Side chain replacements in an antibody Fv against a Planctomycetia BON domain-containing protein

The target is a BON domain-containing protein from Planctomycetia: MNACDIFTTEPTTVLTSSPLPQLRRLSVTTTDHEVVITGRVTSYYMKQLAQESIRSVLGTRRLLNHVEVCPN

The starting Fv, numbered sequentially along each chain, is: VH: QITLKESGPTLVKPTQTLTLTCTFSGFSLSTPLISVSWIRQPPGKALEWLASIGSGDDWANNPSLKSRLTVTKDTSKNQVVLTMTNMDPVDTATYYCARTRASIYTPSYTDVWGQGTLVTVSS VL: DIQMTQSPSSLSTSVGDRVTITCRASQGIDDELAWYQQKPGKAPKLLIYAASSLQSGVASRFSGSGSGTDFTFTISSLQPEDVATYFCQQTWVNQLTFGQGTKLEIK

Co-folded model of the target and the binder:
Amino acid sequence: MNACDIFTTEPTTVLTSSPLPQLRRLSVTTTDHEVVITGRVTSYYMKQLAQESIRSVLGTRRLLNHVEVCPN
Amino acid sequence: QITLKESGPTLVKPTQTLTLTCTFSGFSLSTPLISVSWIRQPPGKALEWLASIGSGDDWANNPSLKSRLTVTKDTSKNQVVLTMTNMDPVDTATYYCARTRASIYTPSYTDVWGQGTLVTVSS
Amino acid sequence: DIQMTQSPSSLSTSVGDRVTITCRASQGIDDELAWYQQKPGKAPKLLIYAASSLQSGVASRFSGSGSGTDFTFTISSLQPEDVATYFCQQTWVNQLTFGQGTKLEIK
């Protein structure tokens, strides 16, 4: 099956449609090989949430979680 | 079934070091979005968070107690160890370990608590 | 750090009455707030997470609302087994903080 035919959700869309406001503010850069998350959250749980929310739509790409944890 | 249990001494003298072990089952600290938190409660007073530790290296201690606290984990044994130096009578409290978790749709919360262990600091 | 202020500090009311407890955060925390019940001699029990979501196995008479800085916990009809101390907790930052608690008693 062609991988493009089975994708219904892109990594950026998963974050921008999240019910969690902090995740909606994050930025995603996608290439053929990588998905990179950047931005700021207030807790380590939110940083892990960003990566776990998109894990199922990564396909074969690597995930690089460059989200910063800042209390504001 | 998820359980956590605190173990260690129940009586320490002022200036001594307290070491408590949290032994848990039914989950792993290698799993993202899960941590073990240490929380204490002096008799009749509010709960005070001490530290959390989960997967990865980025976990923190309560800054008001930072110089006195060390928290380590042994993921293969399902154990977390709290060490607190220079104990004082004001540190008398019930010490809990608890599981804190999140999901992709919700912020974190502490859903399973150990029974707690009362640690008394007195001469 | 984030201060959590609960009101009232104690409350005495009758079985069947509606109970309301408030919690105020010193800064905005969106909906990152939990409510716990603690009976004497026992560990706390999670009732509400994410400000308004009911934990599995918790009776539907318990509810929560609010966002930002002002939060409310409600028992719609007080039952005898609800005698306990209730705490709010913010989860916005890693340095977790709790409210000082509200002791609930039956008249």

All structures and binding outcomes here are model predictions, not measurements.

The first variant is heavy S55G + heavy Y105L + light W92Y. In the starting design, heavy Ser55 (CDR-H2) hydrogen bonds to target Gln48, and heavy Tyr105 (CDR-H3) rests on target Pro19. Light Trp92 (CDR-L3) lies against target Gln22 and Thr42, with a backbone hydrogen bond to the latter. In silico, affinity declines relative to the start. No reliable pose emerges, so the cause is unclear, though losing the serine hydroxyl or the broad indole ring could matter.

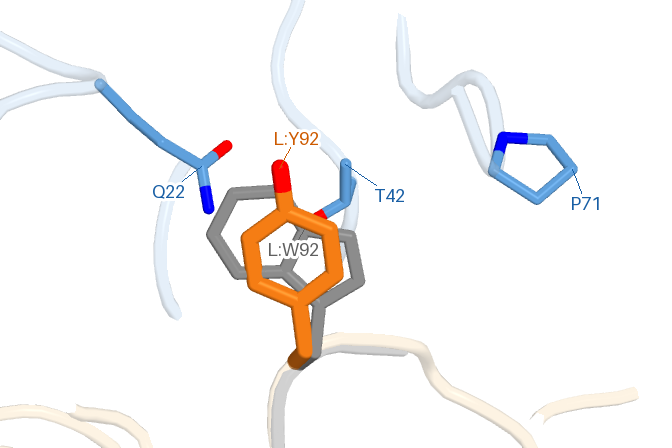
Light W92Y is overlaid on the starting pose near target Gln22, Thr42 and Pro71, with the old side chain gray, the new one orange and target residues blue. Only one of the repeated predictions is pictured each time, with dashes for its possible hydrogen bonds; the description keeps to bonds found in a majority of the models.

Next is heavy R101D + heavy T106Y + light V93A. In CDR-H3, Arg101 has no consistent target contact and Thr106 only grazes target Leu20 and Leu49, while light Val93 sits against target Pro71. The complex is predicted to form less readily, so the start remains the current lead. The new contacts are uncertain. A reversed charge, added bulk or a smaller hydrophobic surface could each be responsible.

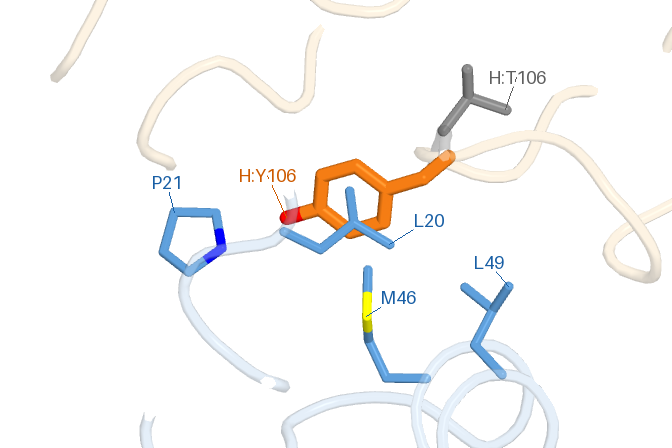
Heavy T106Y is placed on the starting pose beside target Leu20, Pro21, Met46 and Leu49.

Heavy P32S + A102G changes a CDR-H1 proline that touches target Glu52 and a CDR-H3 alanine that touches target Tyr45. With these replacements, the Fv is expected to bind worse. The model settles on no clear arrangement, but both changes free up the backbone, which may make the loops costlier to order on binding.

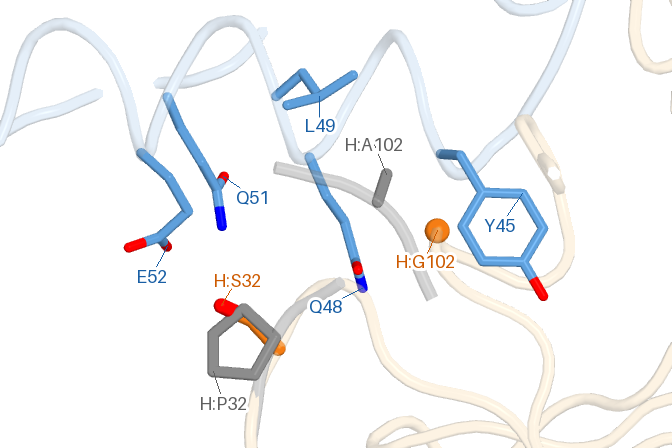
Heavy P32S + A102G is overlaid on the starting pose near target Tyr45, Gln48, Leu49 and Glu52.

Heavy D57G + W59K alters CDR-H2, where Asp57 makes no lasting contact and Trp59 leans on target Tyr44 and Tyr45. The calculations indicate that this pair disfavors complex formation. There is no dependable structure to inspect. Lysine is plausibly a poor substitute for an aromatic ring beside tyrosines, and the pair also makes the loop more positive.

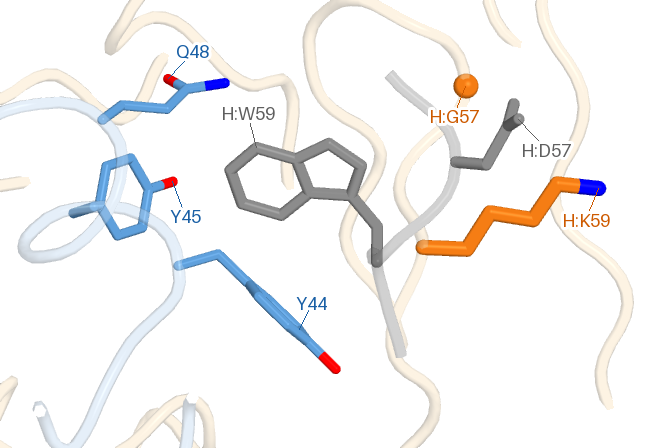
Heavy D57G + W59K is set on the starting pose with target Tyr44, Tyr45 and Gln48.

Light N94I replaces a CDR-L3 asparagine that nestles against target Ser43 and Tyr44 and hydrogen bonds to the Tyr44 backbone. Its predicted effect on binding, judged against the current lead, is a reduction. The pose is unresolved, but an isoleucine side chain cannot hydrogen bond, so it probably leaves that backbone group without a partner.

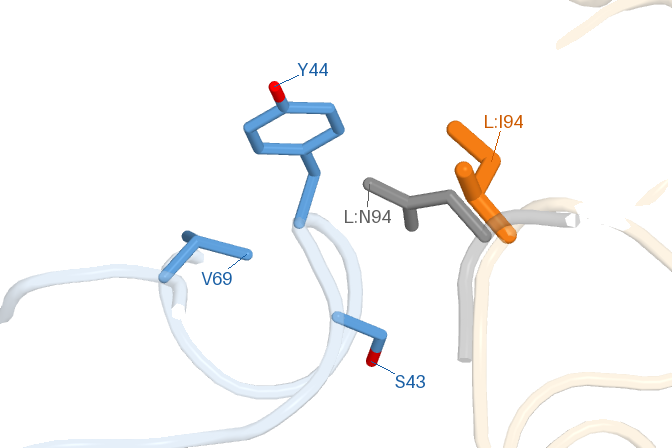
Light N94I is overlaid on the starting pose next to target Ser43, Tyr44 and Val69.

Light N94D replaces the same asparagine, beside target Ser43 and Tyr44. This confers improved binding in the model, and the variant becomes the current lead. Light Asp94 keeps the same contacts, including the hydrogen bond. Elsewhere, heavy Thr100 gains a backbone hydrogen bond to target Tyr45, while heavy Ser35 and Ala102 stop packing against that ring. Target Tyr44 begins a helix, where exposed backbone NH groups tend to welcome a carboxylate. That would explain why aspartate ranks above asparagine and isoleucine below it.

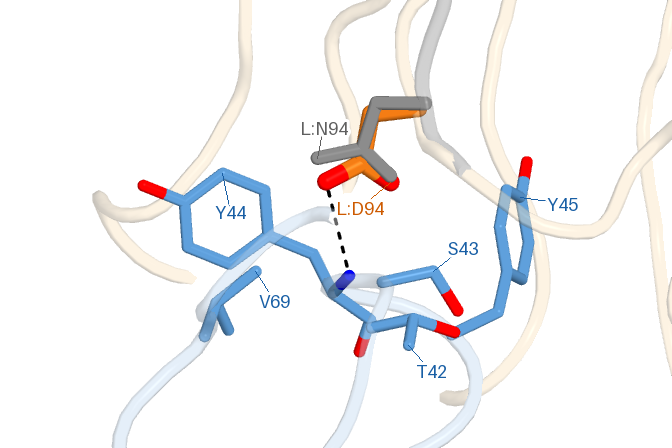
Light N94D is shown with target Thr42, Ser43, Tyr44, Tyr45 and Val69.

On that background comes heavy G54T + Y105G + S108A. Heavy Gly54 (CDR-H2) has no regular partner, heavy Tyr105 rests on target Pro19, and heavy Ser108 (CDR-H3) meets target Tyr45. Computed affinity improves, and all three replacements carry forward. Heavy Thr54 brushes target Gln48, heavy Gly105 skims target Pro19, Leu20 and Leu49, and heavy Ala108 stays against target Tyr45. Heavy Ser35 regains its packing on that ring, and light Glu32 (CDR-L1) reaches target Met46. Meanwhile, heavy Ser55 and Thr100 lose their hydrogen bonds to the target, and heavy Trp59 leaves target Tyr45. A trimmer CDR-H3 may seat better, though no single replacement can take the credit.

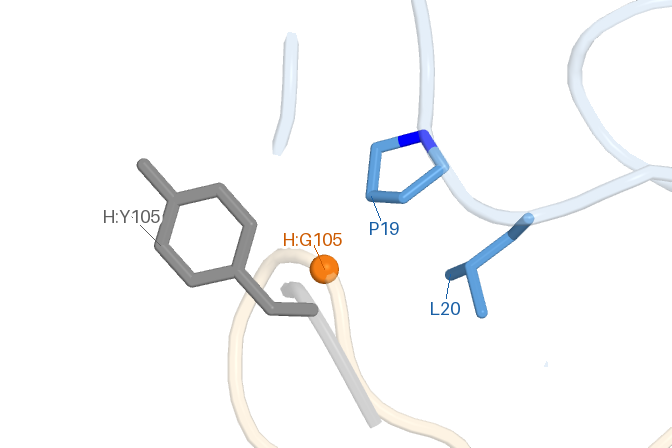
Heavy Y105G is shown beside target Pro19 and Leu20.

Heavy T54N + T106F changes two peripheral threonines, the first just reaching target Gln48 and the second target Leu20 and Leu49. The complex is predicted to form more readily, making this the current lead. Heavy Asn54 now packs against target Tyr44, whereas heavy Phe106 still only grazes the leucines. The tyrosine contact may help, as may a more hydrophobic residue near the leucines, but the two effects cannot be separated.

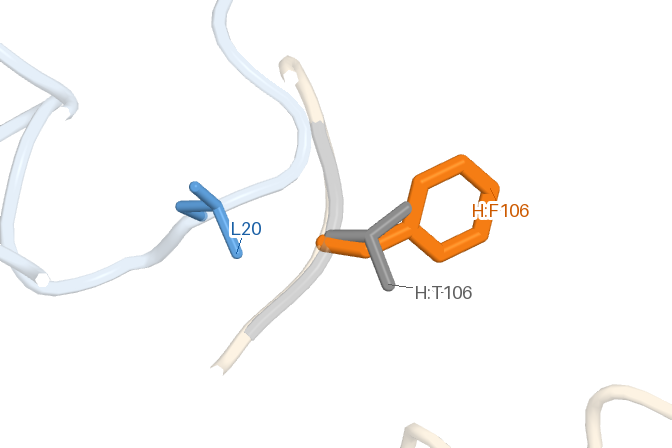
Heavy T106F is shown next to target Leu20.

In heavy S35D + N54S, the outgoing CDR-H1 serine both hydrogen bonds to and packs against target Tyr45, and the asparagine touches target Tyr44. This variant is expected to bind far worse than the current lead and is dropped. It yields no trustworthy pose. Burying a charge against target Tyr45 is a likely cost, and shortening heavy residue 54 may add to it.

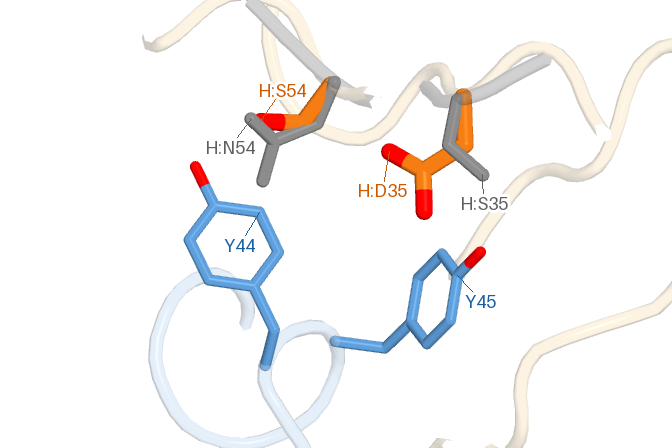
Heavy S35D + N54S is overlaid on the current lead's pose at target Tyr44 and Tyr45.

Heavy P32E + R101G replaces the proline against target Glu52 and an arginine that now lightly touches target Tyr45. The calculations indicate that this strongly disfavors complex formation. Heavy Glu32 contacts target Gln48 and hydrogen bonds to it, but heavy Leu33 loses its backbone hydrogen bond to that residue, and light Glu32 comes off target Met46. The new bond may displace a better one, and removing proline while adding glycine could loosen both loops.

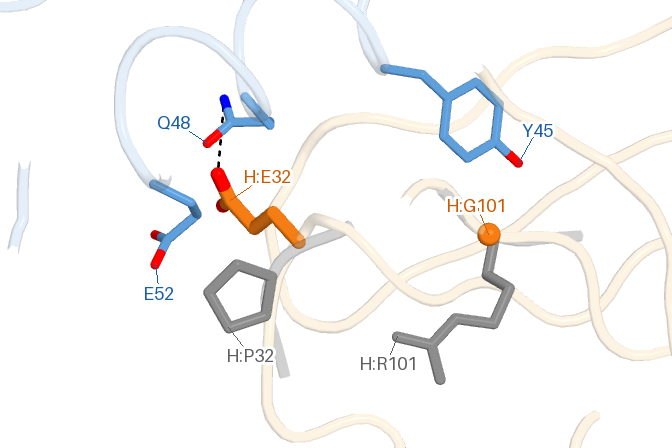
Heavy P32E + R101G is shown with target Tyr45, Gln48 and Glu52.

Heavy T100F changes a CDR-H3 threonine lying against target Tyr45. Judged against the current lead, the modelled effect is a reduction in binding. Heavy Phe100 keeps that contact and adds a backbone hydrogen bond to the tyrosine, but light Glu32 loses target Met46. Perhaps the larger ring shifts the target enough to spoil the fit nearby.

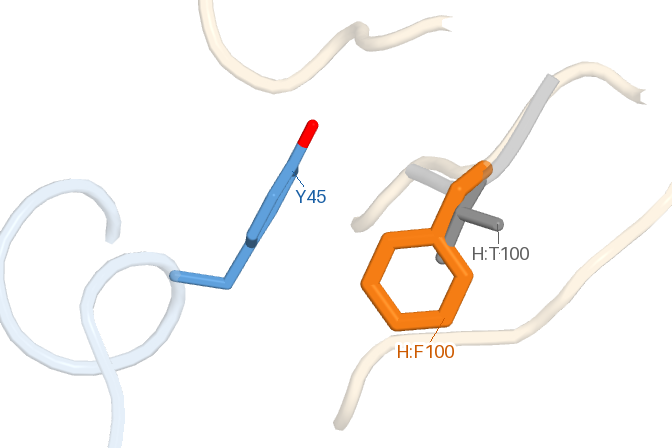
Heavy T100F is shown against target Tyr45.

Heavy N54Q + G105Y + P107L involves the asparagine on target Tyr44 and two CDR-H3 residues with only glancing contacts, the glycine to target Pro19 and Leu20 and the proline to target Leu20 and Met46. The combination confers greatly diminished predicted binding. Its contacts cannot be assigned reliably. Extra bulk and the loss of proline may reshape CDR-H3, though the longer amide in CDR-H2 could contribute too.

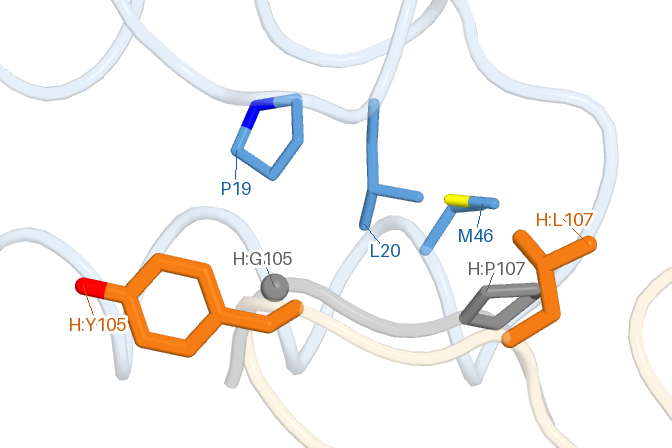
Heavy G105Y + P107L is shown near target Pro19, Leu20 and Met46.

Heavy G105K changes only the glycine that skims target Pro19 and Leu20. In silico, affinity falls far below that of the current lead. Heavy Lys105 packs against target Pro19 and heavy Ile104 gains target Ser53, while light Glu32 again loses target Met46. These contacts hardly explain so large a drop. Glycine may permit a loop shape that larger residues resist, or the charge may be unwelcome near this nonpolar patch.

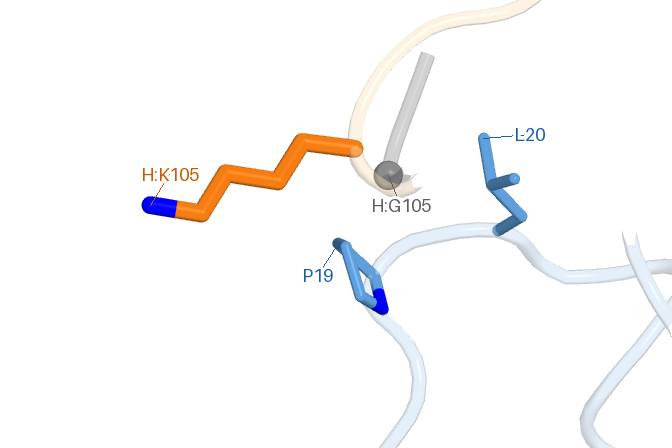
Heavy G105K is shown beside target Pro19 and Leu20.

Heavy D58M + heavy A102Y + light W92N spans three loops. Heavy Asp58 (CDR-H2) touches target Tyr44, heavy Ala102 now fits against target Tyr45 and Leu49, and light Trp92 covers target Gln22 and Thr42. The complex is predicted to form much less readily, and its geometry is uncertain. Tyrosine may overfill the alanine's space while asparagine covers much less surface than tryptophan, and an effect of the methionine cannot be excluded.

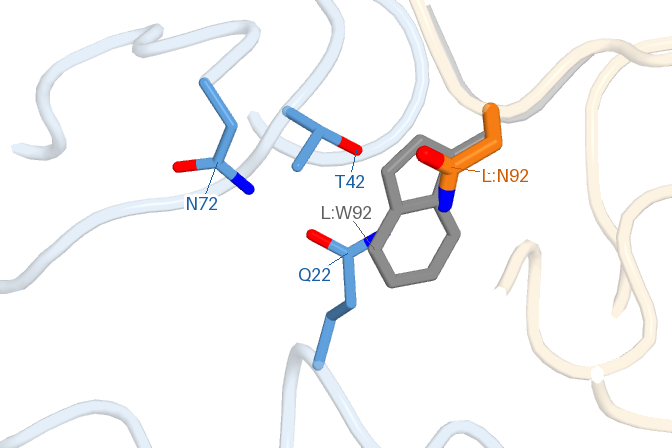
Light W92N is placed on the current lead's pose near target Gln22, Thr42 and Asn72.

Heavy I104H replaces a CDR-H3 isoleucine resting against target Glu52. With this replacement, the Fv is expected to bind far worse. No convincing pose shows why, but the single change marks this position as sensitive. A flat, polar imidazole probably fits the helix surface less well than a branched aliphatic side chain.

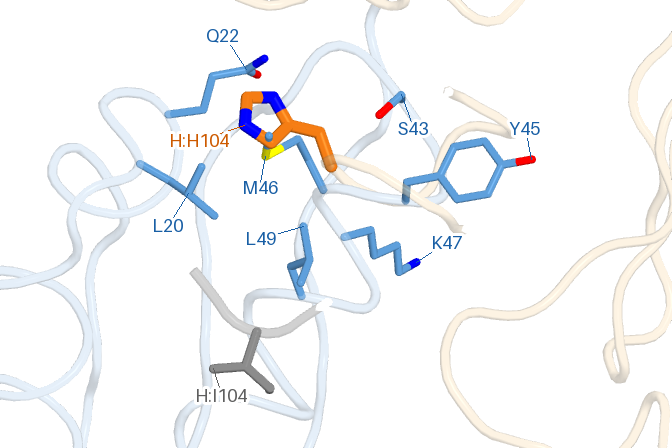
Heavy I104H is overlaid on the current lead's pose, with target residues including Leu20, Tyr45, Met46 and Leu49.

Heavy R101K + A102D changes the arginine that brushes target Tyr45 and the alanine tucked against target Tyr45 and Leu49. By calculation, the pair strongly disfavors complex formation, and the current lead stands. The bound arrangement is undetermined. Since lysine preserves the positive charge, a carboxylate in the alanine's hydrophobic niche is the likelier cause, although neither replacement is tested alone.

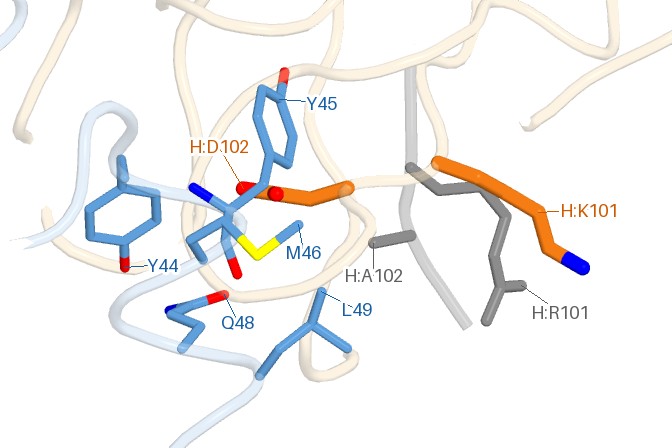
Heavy R101K + A102D is set on the current lead's pose near target Tyr44, Tyr45, Met46, Gln48 and Leu49.

The best design overall is the start with heavy G54N + Y105G + T106F + S108A and light N94D. It has a well-defined modelled interface and is predicted to bind far better than the start.

Its sequence is: VH: QITLKESGPTLVKPTQTLTLTCTFSGFSLSTPLISVSWIRQPPGKALEWLASINSGDDWANNPSLKSRLTVTKDTSKNQVVLTMTNMDPVDTATYYCARTRASIGFPAYTDVWGQGTLVTVSS VL: DIQMTQSPSSLSTSVGDRVTITCRASQGIDDELAWYQQKPGKAPKLLIYAASSLQSGVASRFSGSGSGTDFTFTISSLQPEDVATYFCQQTWVDQLTFGQGTKLEIK

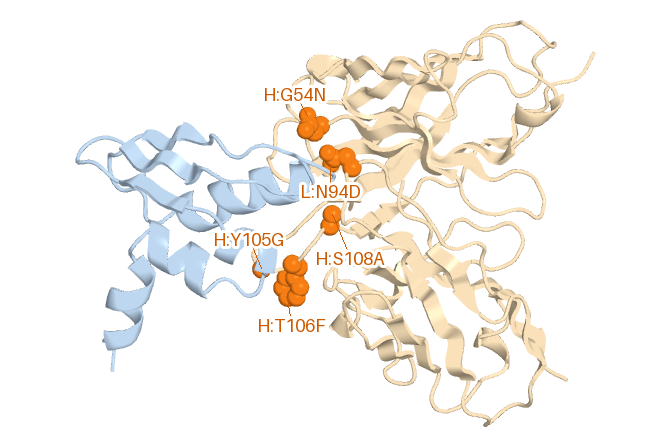
The whole final complex is shown with the target pale blue, the binder pale orange and the side chains that differ from the start as orange spheres.

Taken together, the predictions favor a binder that fits closely around the target helix carrying Tyr44, Tyr45, Gln48, Leu49 and Glu52. The firmest preferences come from single replacements. Light 94 wants a hydrogen bond acceptor for the target Tyr44 backbone, with aspartate the best of those tried. Heavy 100 prefers compact threonine to phenylalanine, heavy 104 aliphatic isoleucine to histidine, and heavy 105 glycine to lysine.

The remaining preferences rest on combined replacements and modelled contacts, so they are more tentative. Small side chains at heavy Ser35, Ala102 and Ala108 surround target Tyr45, and polar heavy Asn54 and Asp58 flank target Tyr44. Rigid heavy Pro32 meets target Glu52, and hydrophobic heavy Leu33 lies along the helix with its backbone bonded to target Gln48. Light Glu32 hydrogen bonds to target Gln22 and touches Met46, the broad ring of light Trp92 covers target Gln22 and Thr42, and light Val93 sits on target Pro71.

The predictions argue against crowding target Tyr45 with bulky or acidic side chains, loosening CDR-H1, or giving up the tryptophans at heavy 59 and light 92. They also caution against choosing a replacement just because it adds a contact, since several variants gain one locally, lose another elsewhere and are predicted to bind worse.